# Tuning a nanobody against a PIN family toxin

The target is a PIN family toxin from a Thermoactinomycetaceae toxin-antitoxin system: MYLSAVVFSPSIKEMIHFILKKPEMTVILTDYILEEVERNMETKWPHKMEKWRDLRMLLFDSEHEYADIDDLKRMDLSSAPIIRDPKDQPVVYFGLLTQPDILITGDKDFQDDHIKEALPVMKPAEFRIKYMG

The starting binder is a 120-residue nanobody: QVQLQESGGGLVQAGGSLRLSCAASGSVSSIDYAGWYRQAPGKQRELVAHSVRGGIILYADSVKGRFTISRDNAKNTVYLQMNSLKPEDTAVYYCNAKLPAPDFGRESYWGQGTQVTVSS

Structure prediction before any mutation:
Amino acid sequence: MYLSAVVFSPSIKEMIHFILKKPEMTVILTDYILEEVERNMETKWPHKMEKWRDLRMLLFDSEHEYADIDDLKRMDLSSAPIIRDPKDQPVVYFGLLTQPDILITGDKDFQDDHIKEALPVMKPAEFRIKYMG
Amino acid sequence: QVQLQESGGGLVQAGGSLRLSCAASGSVSSIDYAGWYRQAPGKQRELVAHSVRGGIILYADSVKGRFTISRDNAKNTVYLQMNSLKPEDTAVYYCNAKLPAPDFGRESYWGQGTQVTVSS
């Protein structure tokens, strides 16, 4: 297994479907990120929620890695960089804890230099170009 | 091809110290990530300490202030200095390192583990 990814993006469905088809790739899941993505989707695309729930069920039936909020509670996170939007800070913590090869997000706050120095951030468009052809 | 070899484990009395080493050999270009994990019998493997991009080091709360991770890039070796050891530190300790892959991403390597036993 060559590449693990955390996906924090409204494009999560497209990214997950692609990653699940590749045996050399895996996705790292966490309830916090899934809930934040789901909440954002309910706000912007409520008519797509049935398809999202189908995808979520497929994810848990597939091979994946999982990180629990309890794992964060056991860590000293004082050295972690601080991201501008505090609702995104748990994503930074999970990224540092799980050390994915790629953190896929279009969120502009993740493009700040001090975040990119600590985490392997990649925009969804960039991921599409490099891996999805 | 890269291989990781841990050393430095053993039996020590509570309050003692050990220094674990993890030497990387083979086609080592650079070490992007290095970490120490441990697994006690009947428990899941847990992160002890890791050194990540940007000079960031994370420690488990249970070892903060007692353990120090460090690297010697010239020797491709990662260390875990363990001071003030407690019986609850007893576990097999594993080294994990991630190196740049020829594609994009990183290749992950694990050592075989070294036993640390802390007696009261």

The site centers on two target stretches, Arg74 to Pro81 and Leu96 to Asp101. The binder's CDR2 and nearby framework cover the first and reach the second, where CDR1 and CDR3 also land. Numbering is sequential along each chain, not by an antibody scheme.

Nothing here is measured; every structure and effect is a prediction. Each mutant is built from the incumbent, the best design so far, and compared with it.

## 1. Leu58→Phe

The binder's Leu58, in CDR2, rests against target Leu96. Would phenylalanine here strengthen predicted binding?

Result: No, it is predicted to weaken sharply.

The mutant has no reliable pose, so its contacts are unknown. A rigid ring may not fit where a leucine does.

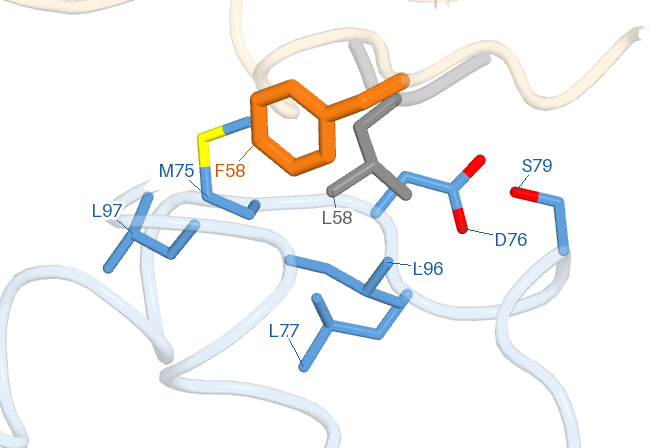
Leu58→Phe laid onto the earlier pose near target Leu96 and Leu97, with the old side chain gray, the new one orange and target residues blue. The close-ups each come from a single predicted structure, whose polar contacts are dashed; the description keeps to bonds found in a majority of the models.

## 2. Ile56→Phe and Gly105→Arg

The binder's Ile56, in CDR2, lies against target Ser79, Pro81 and Ala118, while its Gly105, in CDR3, grazes target Asp101. Does this double mutant outperform the incumbent in predicted binding?

Result: No, it underperforms badly.

No dependable pose emerges. Both replacements add bulk, and either could be responsible.

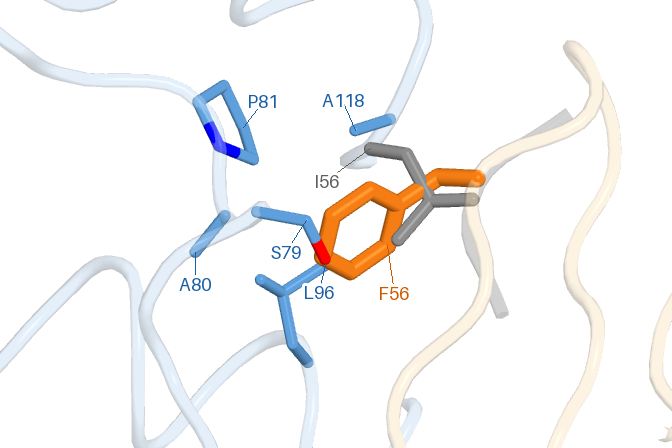
Ile56→Phe beside target Ser79, Pro81 and Ala118.

## 3. Ile56→Tyr

Now only the binder's Ile56 changes, at the same Ser79, Pro81 and Ala118 patch of the target. True or false: tyrosine makes it a weaker predicted binder?

Result: True, much weaker.

The pose is again uncertain. This patch probably suits a compact aliphatic side chain better than a ring, which could also explain the double mutant.

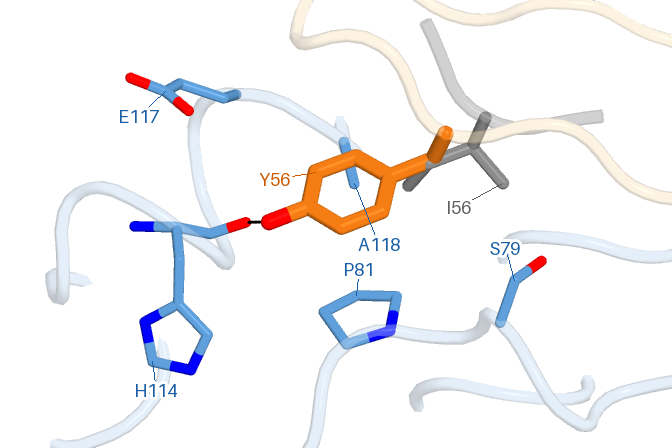
Ile56→Tyr near target Ser79, Pro81 and Ala118.

## 4. Leu58→Val

This replacement shortens the binder side chain that meets target Leu96. Is predicted binding tighter, looser or the same?

Result: Far looser.

The mutant cannot be placed with confidence. With larger and smaller hydrophobic residues both faring poorly, leucine's particular reach and shape seem to matter.

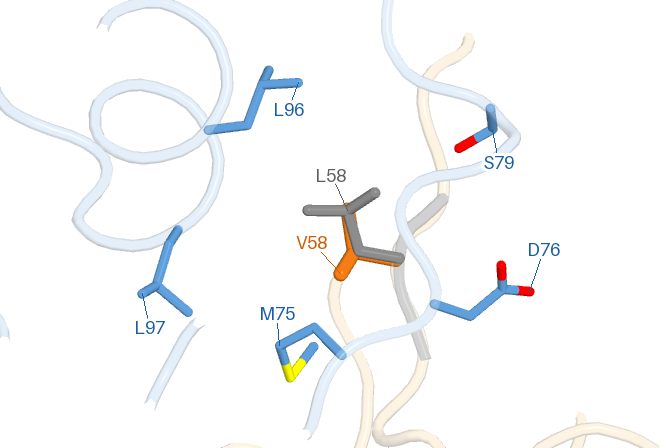
Leu58→Val laid onto the earlier pose near target Leu96 and Leu97.

## 5. Histidine to glutamine: His50→Gln

The binder's His50, in CDR2, hydrogen-bonds to the backbone of target Leu96 and leans on Leu97. What does glutamine do to predicted binding?

Result: It enhances it, and this mutant becomes the incumbent.

Gln50 only brushes target Leu96, Leu97 and Gln99. Binder Arg106 gains a hydrogen bond to target Gln99 but stops packing on Asp101. The binder also loses Arg53's contact with target Ala118 and Gly54's backbone bond to Glu117. These shifts do not readily explain the gain.

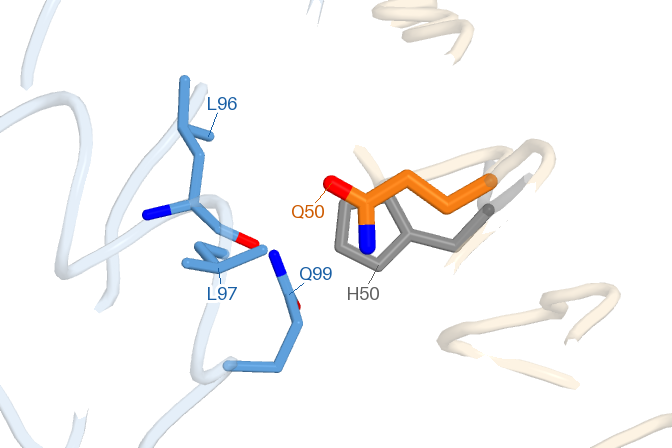
His50→Gln beside target Leu96, Leu97 and Gln99.

## 6. Phe104→Thr

In the incumbent's CDR3, Phe104 touches target Met1, Met25 and Tyr131. Is threonine predicted to be a neutral change?

Result: Yes, about neutral, so the incumbent stays.

Thr104 keeps only the Met1 contact. The ring's extra packing apparently contributes little.

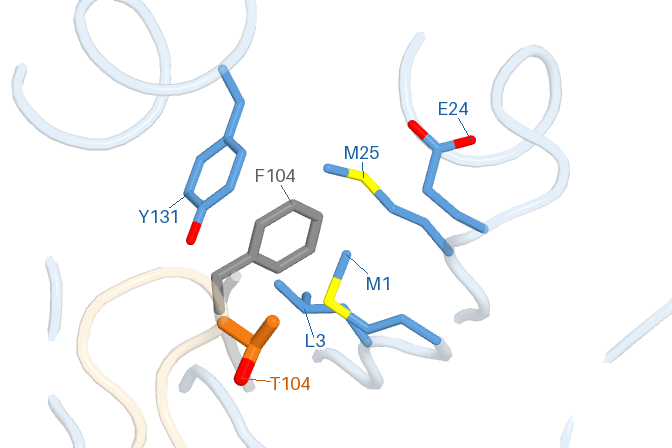
Phe104→Thr with target Met1, Met25 and Tyr131.

## 7. Lys98→Leu

The binder's Lys98, in CDR3, lies along target Gln99 and hydrogen-bonds to its backbone. Would leucine strengthen predicted binding?

Result: No, it is predicted to weaken greatly.

Leu98 hardly reaches Gln99. Binder Ile56 also loses target Ala118, and binder Asp61 stops packing on target Arg74. Leucine's side chain cannot donate a hydrogen bond, a likely part of the cost.

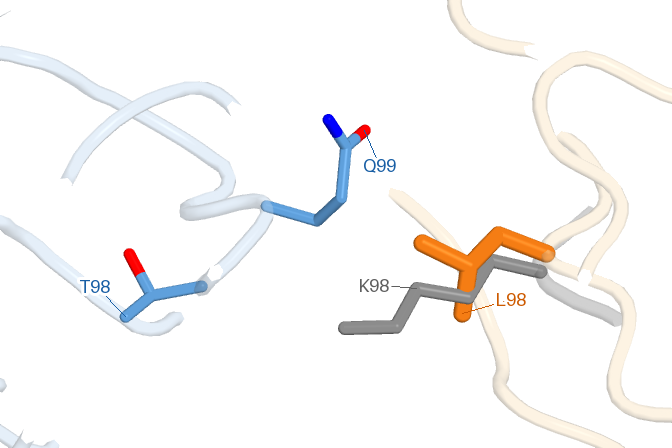
Lys98→Leu next to target Thr98 and Gln99.

## 8. Asp103→Val

The binder's Asp103, in CDR3, has no lasting target contact. Does the valine mutant beat the incumbent in predicted binding?

Result: No, it is on par and is not kept.

Val103 finds no steady partner either, though binder Arg53 regains target Ala118. A hydrophobic side chain probably offers little without a surface to cover.

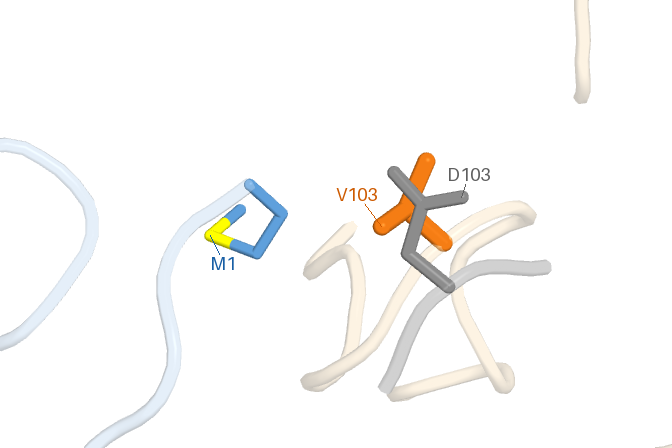
Asp103→Val with target Met1.

## 9. Arg106→Met

The binder's Arg106, in CDR3, forms a salt bridge with target Asp101 and hydrogen-bonds to Gln99 and the backbones of Gln99 and Pro100. Its own backbone also bonds to Asp101. True or false: methionine weakens predicted binding?

Result: True, by a wide margin.

Only the bond from the binder's backbone to Asp101 survives. Methionine is long but lacks arginine's charge and donor groups, which this acidic, carbonyl-lined spot appears to need.

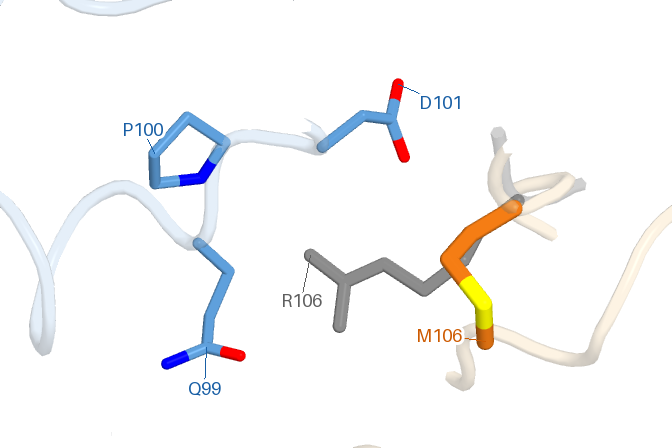
Arg106→Met facing target Gln99, Pro100 and Asp101.

## 10. Gly54→Arg

The binder's Gly54, in CDR2, just skims target Glu117. With arginine, is predicted binding tighter, looser or the same?

Result: Looser.

Arg54 settles against Glu117 without forming a salt bridge. The loop may need glycine's backbone freedom more than an added contact.

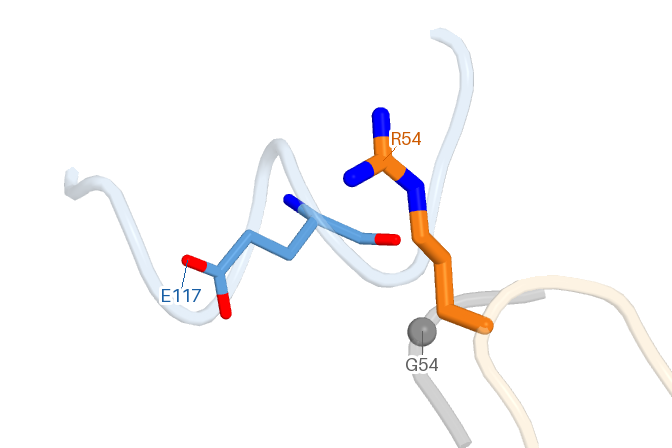
Gly54→Arg beside target Glu117.

## 11. Val52→Pro

The binder's Val52, in CDR2, sits against target Gln99. How does proline affect predicted binding?

Result: It enhances it, giving a new incumbent that carries Gln50 and Pro52.

Pro52 keeps the Gln99 contact. Binder Arg106 gains a backbone-to-backbone bond with target Tyr2, and binder Phe104 reaches target Glu24. Three binder-to-target links go: Ile56 to Ala118, Ile57's backbone bond to Ser79, and one Arg106 bond to Gln99. Proline may stiffen CDR2 in a useful shape, though the contacts cannot confirm that.

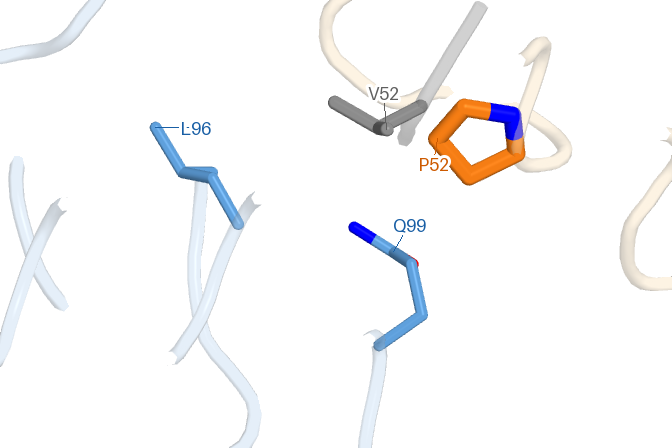
Val52→Pro near target Leu96 and Gln99.

## 12. Gln50→His

The binder's Gln50 now hydrogen-bonds to the backbone of target Leu97. Is restoring histidine predicted to be neutral?

Result: Yes, roughly neutral, and Gln50 stays.

His50 bonds to the Leu96 backbone instead and contacts Leu97 and Gln99. Glutamine's earlier advantage does not show alongside Pro52, perhaps because either residue can serve a backbone carbonyl here.

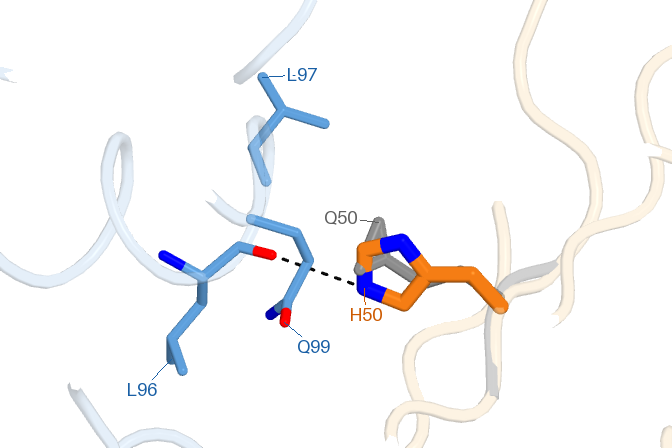
Gln50→His beside target Leu96, Leu97 and Gln99.

## 13. Ala101→Arg and Phe104→Pro

In the binder's CDR3, Ala101 touches target Met1, and Phe104 lies on target Leu3, Glu24 and Met25. Would these two replacements strengthen predicted binding?

Result: Yes, it is predicted to strengthen, and both join the incumbent.

Pro104 nestles against target Leu3 and Tyr131. Binder Arg101 has no steady partner, and binder Asp103 loses target Met1. The loop may be better shaped, but neither replacement is tested alone, so neither can take the credit.

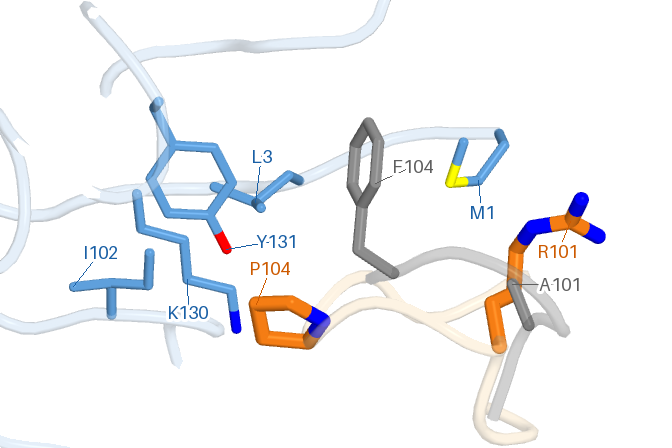
Ala101→Arg and Phe104→Pro near target Met1, Leu3 and Tyr131, with the old binder laid onto the new pose.

## 14. Gln50→His

With CDR3 changed, the binder's Gln50 hydrogen-bonds to target Gln99 as well as the Leu97 backbone. Does histidine now outperform it in predicted binding?

Result: No, the two are level, and Gln50 remains.

His50 again bonds to the Leu96 backbone and touches Leu97 and Gln99. The two arrangements seem about equally useful.

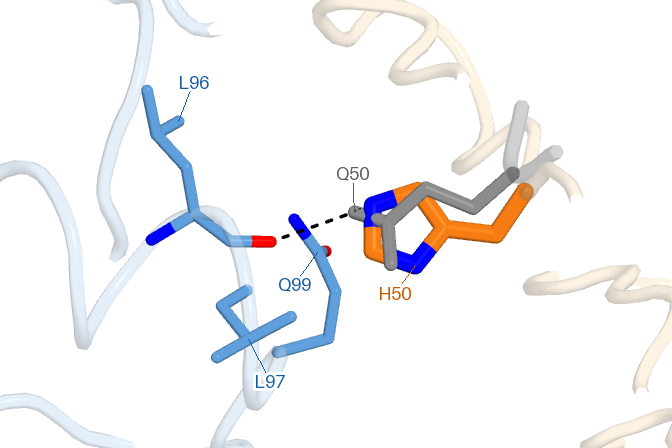
Gln50→His with target Leu96, Leu97 and Gln99.

## 15. Ser108→Asn

The binder's Ser108, in CDR3, makes no consistent target contact. True or false: asparagine weakens predicted binding?

Result: False; it barely shifts, and the incumbent stands.

Asn108 also stays clear of the target, which probably explains the indifference.

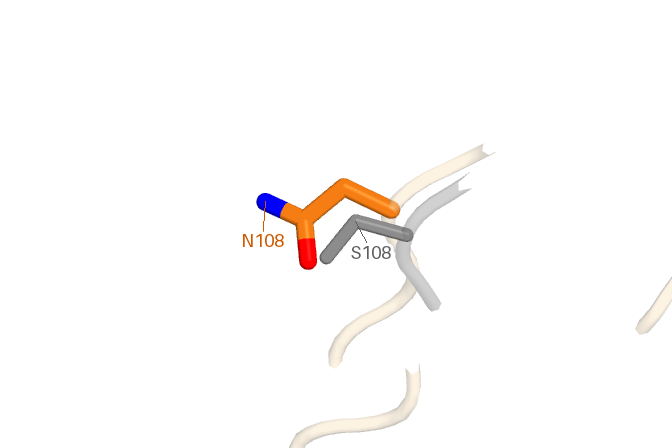
Ser108→Asn, with no target residue close enough to be drawn.

## What this target wants

The best design overall is mutant 13, carrying His50→Gln, Val52→Pro, Ala101→Arg and Phe104→Pro. It has a confidently modelled interface and is predicted to bind far better than the start.

Its sequence is: QVQLQESGGGLVQAGGSLRLSCAASGSVSSIDYAGWYRQAPGKQRELVAQSPRGGIILYADSVKGRFTISRDNAKNTVYLQMNSLKPEDTAVYYCNAKLPRPDPGRESYWGQGTQVTVSS

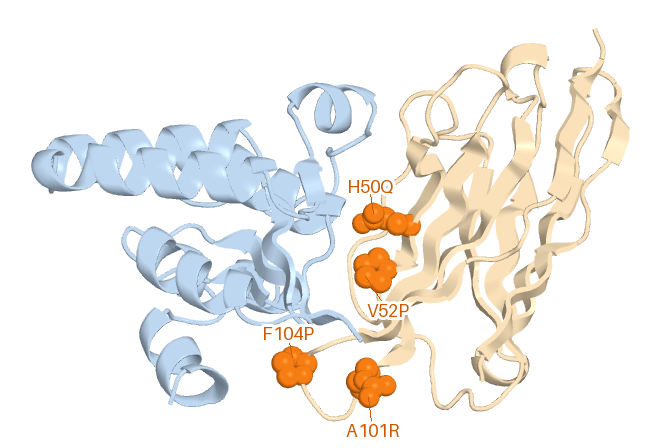
The final complex, with the target pale blue, the binder pale orange and side chains that differ from the start as orange spheres.

The predictions favor closely fitted aliphatic side chains in CDR2: binder Ile56 against target Ser79, Pro81 and Leu96, and binder Leu58 against target Leu77 and Leu96. Along target Gln99 to Asp101, they favor long, positively charged donors, Arg106 and Lys98, although Lys98's bond is not a steady feature of the final model.

Binder position 52 favors proline over valine, and once it is in place, glutamine and histidine serve equally at 50. Arg101 and Pro104 are supported only as a pair, while 103 and 108 tolerate the replacements tried. The binder's Tyr33 on target Gln99, Leu47 on Met75, and Tyr59, Asp61 and Lys64 around Asp76 persist throughout from start to finish as contacts of both models, but are untested.

The predictions argue against rings at binder positions 56 and 58, valine at 58, arginine in place of Gly54, and hydrophobic replacements for Lys98 or Arg106.